Mutating an antibody Fv against a Clostridiaceae DUF5659 domain-containing protein

Target sequence: MYGDFDSPVIKNFKNLYDEGYRCILYEVDKRDNLFTVHLKNFQNEDTRMFKCNPDEGAVLQNYIDRLS

Starting Fv: VH: QVQLVQSGAEVKKPGASVKVSCKAFGYTFTYHFIHWVRQAPGQGLEWVGWIYPKNGKTNYAQKFQGRVTMTRDTSISTAYMELSRLRSDDTAVYYCAREKPFSLVLDIWGQGTMVTVSS VL: DIQMTQSPSSVSASVGDRVTIACRASESILGVLNWYQQRPGKAPQLLIYAASNLESGVPSRFSGSGSGTDFTLTINSLQPEDFATYYCQQSYSLTFTFGGGTKLEIK

In silico complex, binder last:
């Protein structure tokens, strides 16, 4: 169980984190104002990327802050 | 308050094993990776490895493969590091540290456990 | 493993001075570099994460910069409590590695 956050972006992040993925970089693409989130698996070097809008980015940052 | 409290100092002979504990307070133990970092007297920091308490997965520095075992007991919010076949150059302070999710940083550190290996 | 090289290994400075500490990675780590401060007899404490972001509660006289392989920690207007050892650390690869440390001593 990953807590009571139901946002799709949070659920996706939790699943990746449980598999060993960590965010190594995020950046905002100035052309479309989207966050690109770069993830790396710290057991096997696999990398993944996904984009999220600024609202999703804020939700994710708030989630991380609450865990701290 | 958030803190990590480690077991007390250990004195061991070469060839023995040591198991250091790290109890978490003030946060959800299963949400954060726990790292182990050691520091020989007068030396710098050396990463030993991590454990993810939720599922028990581990990753060890190559230097320690085959000699280190990291475990946890989620019922008492405690992580463990066991180092076997001790040598004198394993003498060090051993720290546990909590990983801050998303940031890949060690934001909360235990007080350290001195492990002395001498004949 | 990614080797992290710090320079200088020690520096003597006076209160009020500006000090810069360098950290070089043996291969690109993008910006996935952290800085820790360790006072004598104490556990390390996080100062800076992701090359340039100050951890909560860290004074603004500390700053970090760099990307790729070359990084710096700068301390403006040194205070007595800043005399400590500083470590860089990369979290980019599977095996985290620390720099050798830079001891900052009072002149």
């Amino acid at each position: 169980m990953y807590g009571d956050f139901d946002s799709p972006v949070i659920k996706n992040f939790k699943n990746l984190y449980d598999e060993g993925y960590r965010c190594i970089l995020y950046e905002v693409d100035k052309r479309d104002n989207l966050f690109t989130v770069h993830l790396k698996n710290f057991q096997n070097e696999d990398t993944r990327m996904f984009k999220c809008n600024p609202d999703e980015g804020a939700v994710l940052q708030n989630y991380i802050d609450r865990l701290s | 308050q958030v803190q990590l409290v480690q077991s007390g100092a250990e004195v061991k002979k070469p060839g023995a094993s040591v198991k250091v504990s790290c109890k978490a307070f003030g946060y959800t133990f299963t949400y954060h990776f726990i790292h182990w970092v050691r520091q020989a007297p007068g030396q710098g920091l050396e990463w030993v490895g991590w454990i993810y308490p939720k599922n028990g997965k581990t990753n060890y520095a190559q230097k320690f493969q085959g000699r280190v075992t990291m475990t946890r007991d989620t019922s008492i919010s405690t992580a463990y590091m066991e180092l076997s076949r001790l040598r004198s150059d394993d003498t060090a302070v051993y720290y546990c540290a909590r990983e801050k999710p998303f940031s890949l940083v060690l934001d909360i550190w235990g007080q350290g456990t001195m492990v002395t290996v001498s004949s | 493993d990614i080797q992290m090289t710090q320079s200088p290994s020690s520096v003597s400075a006076s209160v009020g001075d500006r000090v810069t500490i360098a950290c070089r990675a043996s291969e690109s780590i993008l910006g996935v570099l952290n800085w820790y401060q360790q006072r004598p007899g104490k556990a390390p404490q996080l100062l800076i994460y992701a090359a340039s972001n100050l951890e909560s509660g860290v004074p603004s006289r500390f700053s970090g910069s760099g990307s790729g392989t070359d990084f710096t920690l700068t301390i403006n207007s040194l205070q007595p409590e800043d005399f400590a050892t500083y470590y860089c650390q990369q979290s980019y690869s599977l095996t985290f590695t620390f720099g050798g440390g830079t001891k900052l001593e009072i002149k």

The site on this DUF5659 protein combines helical residues (including Phe13, Tyr17, Asp18, Ile64 and Leu67), strand residues (Arg22 to Leu25, Lys40, Glu45) and a loop carrying Phe42 and Gln43. Target residues have no prefix, while H: and L: mark the antibody's heavy and light chains, each numbered sequentially. All structures and binding outcomes here are computer predictions, not measurements.

1. The first design combines H:Y31R, H:L104P, L:L30S and L:L94H. The starting Fv, our current lead, cannot be placed reliably on the target, so the old residues' contacts are unknown. Following these mutations, it is predicted to bind about as tightly as before. Placement remains uncertain, and nothing is kept.

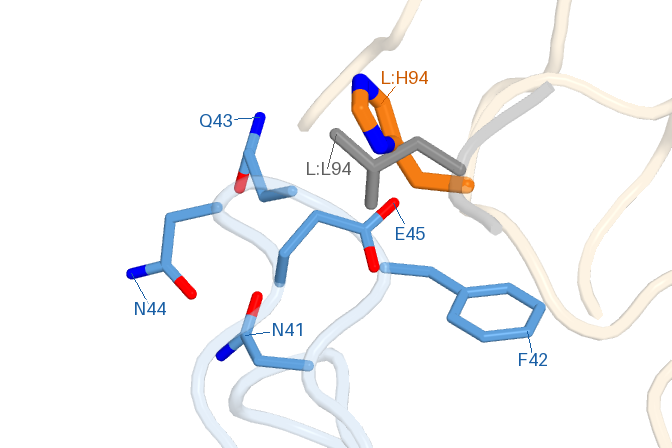
L:L94H beside target Asn41 to Glu45, with the old side chain gray, the new one orange and target residues blue. In every panel, a dashed line is a polar contact in that particular model; a bond that most other predictions lack is treated as absent in the text.

2. Next come H:F33L, H:Y52R, H:E99L and L:Y92F, again with no known contacts to start from. For this design, predicted binding deteriorates. There is no trustworthy pose to explain why, and the starting Fv stays.

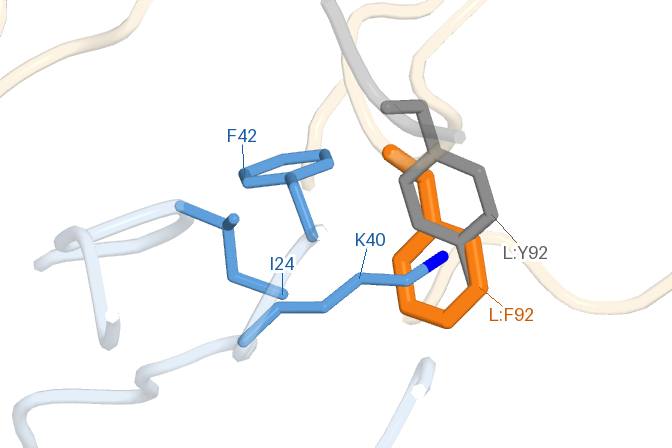
L:Y92F with target Ile24, Lys40 and Phe42.

3. H:Y31N, H:L104P, H:L106I and L:L30S go into the same unplaced Fv. Benchmarked against the current lead, this design ranks far higher for predicted binding, and all four mutations carry forward. H:Asn31 makes a backbone hydrogen bond to Tyr17, rests against Leu67 and hydrogen-bonds to that leucine's backbone. H:Pro104 lies against Arg22 and Phe42, L:Ser30 grazes Leu25, and H:Ile106 makes no lasting contact. Proline may stiffen CDR-H3 usefully, but it and L:Ser30 were also in design 1, so the gain seems to depend on the residues accompanying them.

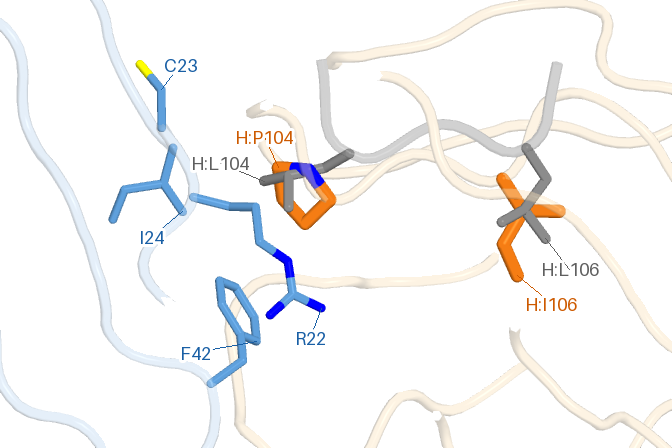
H:L104P and H:L106I with target Arg22, Cys23, Ile24 and Phe42.

4. This design carries H:N31Y, H:K54H, H:N59Y and L:Y92T. In the current lead, H:Asn31 bridges Tyr17 and Leu67, H:Lys54 forms a salt bridge with Asp18 near Lys14, and H:Asn59 hydrogen-bonds to the Phe42 backbone. L:Tyr92 leans on Ile24 and makes a backbone hydrogen bond to Lys40. The computed verdict is strongly destabilizing for binding. No reliable pose remains, perhaps because several polar contacts are disturbed together.

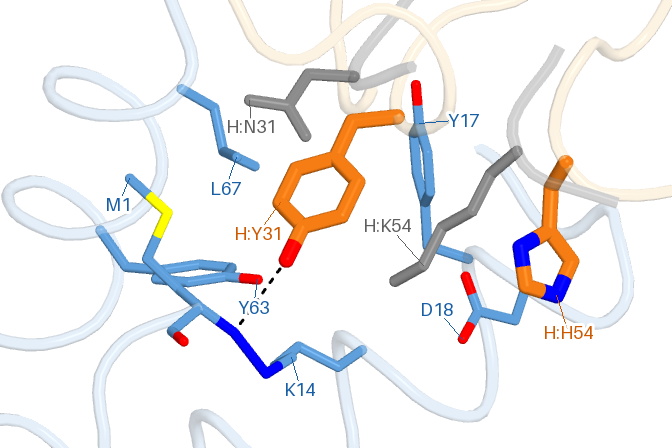
H:N31Y and H:K54H with target Lys14, Tyr17, Asp18 and Leu67.

5. Here the mutations are H:N55S, H:P101F, L:Y92L and L:L94D. Beforehand, H:Asn55 hydrogen-bonds to the Asp18 backbone, H:Pro101 touches Leu67, L:Tyr92 touches Ile24, and L:Leu94 lies along Phe42 to Glu45. With these changes, the Fv is expected to bind much less tightly. H:Phe101 reaches Phe13, Tyr17, Tyr63 and Leu67, but H:Ser55 loses its contact, L:Leu92 leaves Ile24, and H:Asn31 lets go of Leu67. L:Asp94 also puts negative charge beside Glu45. These costs plausibly outweigh the added aromatic packing.

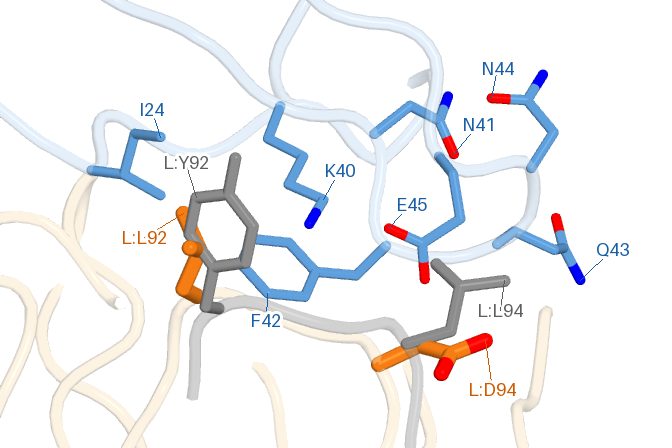
L:L94D and L:Y92L with target Ile24 and Lys40 to Glu45.

6. H:H32A, H:K54R, H:E99Q and L:Y92L replace, respectively, a residue touching Ser68, the salt-bridge partners of Asp18 and Arg22, and the ring on Ile24. Modelled binding deteriorates sharply, and the Fv can no longer be placed with confidence. Neutralizing the partner of Arg22 is a reasonable suspect, though it is not tested alone.

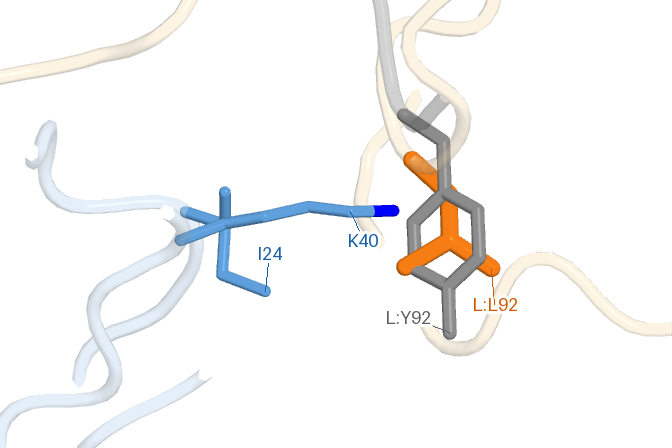
L:Y92L with target Ile24 and Lys40.

7. H:Y52W and H:F102D change two aromatics. H:Tyr52 sits against Tyr17 and Asp18, hydrogen-bonding to the latter. H:Phe102 nestles among Phe13, Tyr17, Leu39 and Ile64 and pairs backbone to backbone with Cys23. Against the current lead, the design ranks far lower for predicted binding. The pose changes: H:Trp52 meets Leu67, while H:Asp102 contacts Ile10 and Lys11 and forms a salt bridge with Lys14, close to the like-charged Asp6. A carboxylate is probably too costly to bury in the original hydrophobic patch.

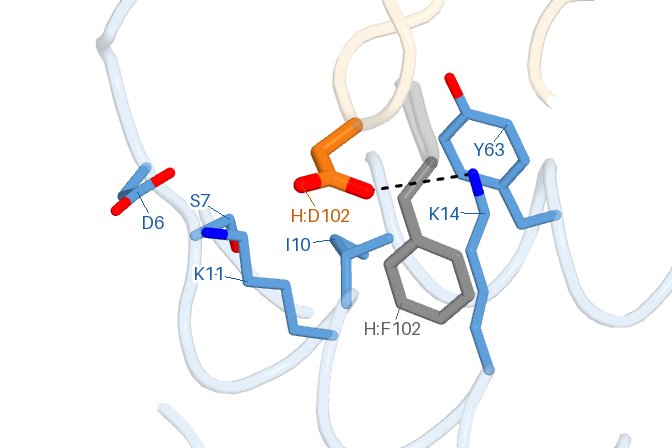
H:F102D with target Asp6, Ile10, Lys11 and Lys14, the old binder overlaid on the new pose.

8. L:L94T and L:F96W both fall in CDR-L3. L:Leu94 spans Phe42 to Glu45, with a backbone hydrogen bond to Glu45, and L:Phe96 touches Phe42. The predicted verdict is stabilizing for binding, and this becomes the current lead. L:Thr94 contacts Phe42 and Glu45 and hydrogen-bonds to the glutamate, while L:Trp96 stays on Phe42. Elsewhere, H:Phe33 gains Gly20 and H:Lys57 gains Glu19. A hydroxyl likely suits the acidic neighbor, and a broader ring may cover Phe42 better, but their contributions cannot be separated.

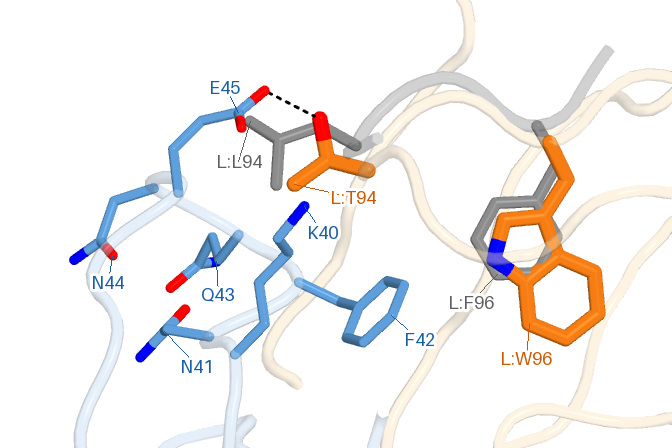
L:L94T and L:F96W with target Lys40 to Glu45.

9. H:Y52H and L:T94N swap out side chains that hydrogen-bond to Asp18 and Glu45, respectively. After these mutations, the Fv is predicted to bind less tightly. H:His52 still touches Tyr17 and Asp18 but lacks the hydrogen bond, and L:Asn94 keeps its packing with only a backbone bond to Glu45. Losing the two hydroxyls may explain the drop, even though H:Pro101 picks up Ile64.

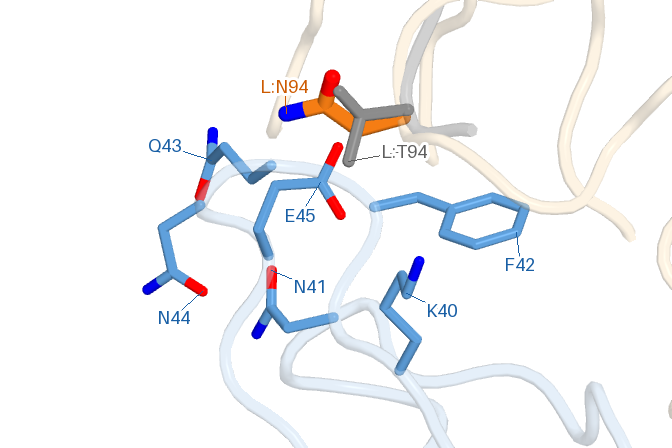
L:T94N with target Lys40 to Glu45.

10. H:Y52K and H:K57N replace the ring on Tyr17 and Asp18 and the lysine on Glu19. For this pair, computed binding weakens. H:Lys52 touches Asp18 and hydrogen-bonds to the Tyr17 backbone, while H:Asn57 only brushes Gln43. The new lysine forms no salt bridge with Asp18, so there seems to be little to repay the lost packing.

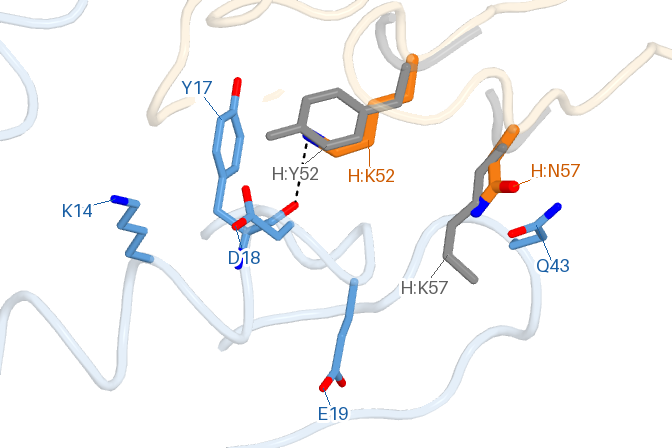
H:Y52K and H:K57N with target Tyr17, Asp18, Glu19 and Gln43.

11. Now take H:F102Y with L:S91Y. H:Phe102 currently contacts Phe13, Tyr17 and Ile64, and L:Ser91 skims Ile24 and Phe42. Compared with the current lead, this design ranks far lower for predicted binding. H:Tyr102 keeps Phe13, Tyr17 and the Cys23 backbone bond, reaches Lys14 and hydrogen-bonds to Tyr63, but leaves Ile64. L:Tyr91 settles on Ile24, H:Phe33 loses Gly20, and H:Lys57 moves from Glu19 to Gln43. Added bulk at either position may push the interface out of its fit.

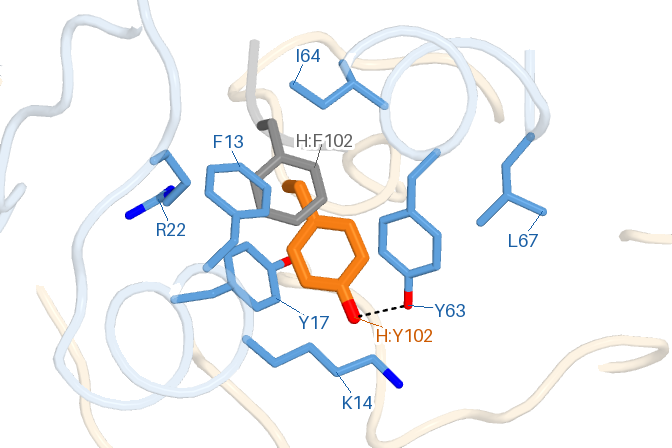
H:F102Y with target Phe13, Lys14, Tyr17, Tyr63 and Ile64.

12. H:N59F and H:E99W put aromatics where H:Asn59 bonds to the Phe42 backbone and H:Glu99 pairs with Arg22. The modelled effect on binding is strongly destabilizing. No dependable pose emerges, presumably because neither ring can reproduce the polar interaction it replaces.

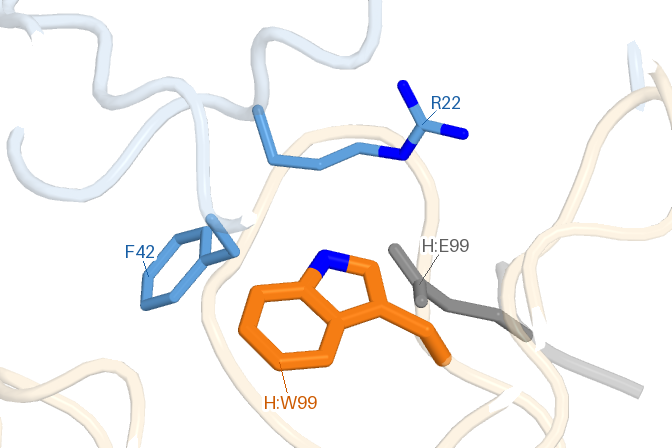
H:E99W with target Arg22 and Phe42.

13. H:F102I and L:S30T alter the ring among Phe13, Tyr17 and Ile64 and a serine that just reaches Leu25. Following this change, the Fv is expected to bind far less tightly, and its placement becomes uncertain. Since the serine contributes so little contact, the likelier cause is that branched isoleucine cannot stand in for a flat ring.

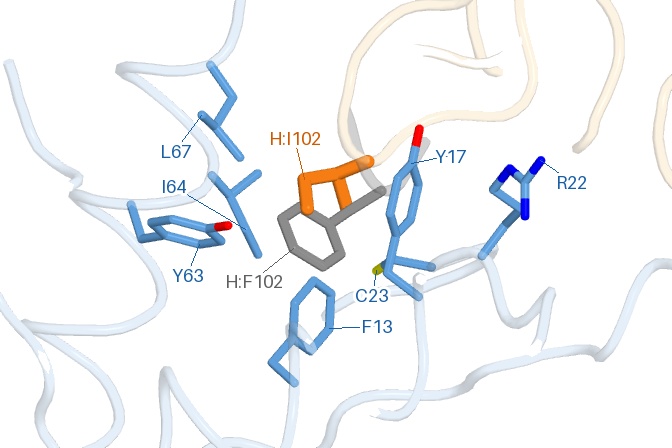
H:F102I with target Phe13, Tyr17, Cys23 and Ile64.

14. This design combines H:F33W, H:Y52H, H:F102Y and L:S91F. H:Phe33 covers Tyr17, Gly20 and Arg22, H:Tyr52 bonds to Asp18, H:Phe102 occupies the hydrophobic patch, and L:Ser91 lightly meets Ile24 and Phe42. Predicted binding deteriorates greatly. With no credible pose, contacts cannot explain it, although H:Y52H and H:F102Y each appeared in an earlier unfavorable design.

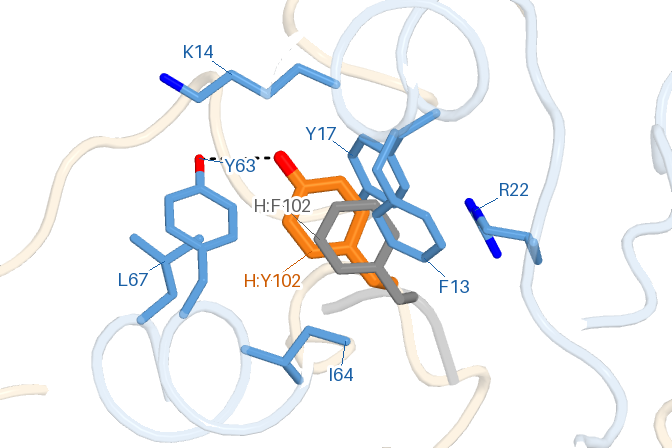
H:F102Y with target Phe13, Tyr17, Tyr63, Ile64 and Leu67.

15. H:F33M and H:K100W replace the ring over Tyr17, Gly20 and Arg22 and a lysine that scarcely reaches Tyr17. Set against the current lead, the design ranks far lower for predicted binding. Its pose is unreliable; either the lost ring or the added bulk in CDR-H3 could be responsible.

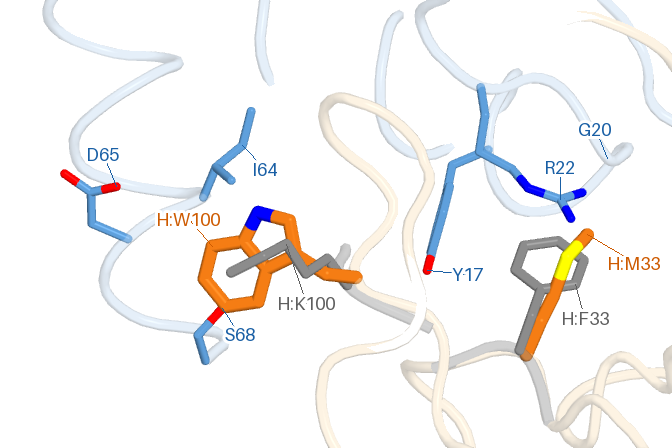
H:F33M and H:K100W, overlaid on the earlier design's pose, with target Tyr17, Gly20, Arg22 and Ile64.

The best overall is design 8, predicted to bind far better than the start and with a confidently modelled interface. It carries H:Y31N, H:L104P, H:L106I, L:L30S, L:L94T and L:F96W.

Final Fv: VH: QVQLVQSGAEVKKPGASVKVSCKAFGYTFTNHFIHWVRQAPGQGLEWVGWIYPKNGKTNYAQKFQGRVTMTRDTSISTAYMELSRLRSDDTAVYYCAREKPFSPVIDIWGQGTMVTVSS VL: DIQMTQSPSSVSASVGDRVTIACRASESISGVLNWYQQRPGKAPQLLIYAASNLESGVPSRFSGSGSGTDFTLTINSLQPEDFATYYCQQSYSTTWTFGGGTKLEIK

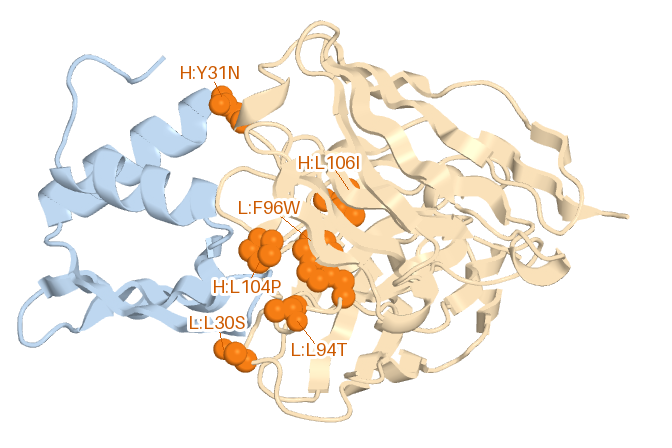
The whole final complex, with the target pale blue, the binder pale orange and side chains that differ from the start as orange spheres.

So what does this target want? Mutations always came in groups, so preferences at single positions are inferences. The predictions favor phenylalanine at H:102, set among Phe13, Tyr17 and Ile64 with its backbone paired to Cys23. They also favor H:Phe33 and H:Tyr52 against Tyr17, H:Tyr52 being well suited to bond to Asp18 as well. Phe42 is best surrounded by rings, namely H:Trp50, H:Pro104 and L:Trp96, with L:Tyr92 on Ile24.

Around that packing, the predictions favor matched polar partners: acidic H:Glu99 for Arg22, basic H:Lys54 for Asp18 and the hydroxyl of L:Thr94 for Glu45. Compact asparagines at H:31, H:55 and H:59 complete the hydrogen bonding. The predictions disfavor designs that put charge, a hydroxyl or a branched aliphatic chain at H:102, replace H:Phe33, H:Tyr52 or H:Glu99, place an acid beside Glu45, or add large aromatics at H:59, H:100, H:101 or L:91.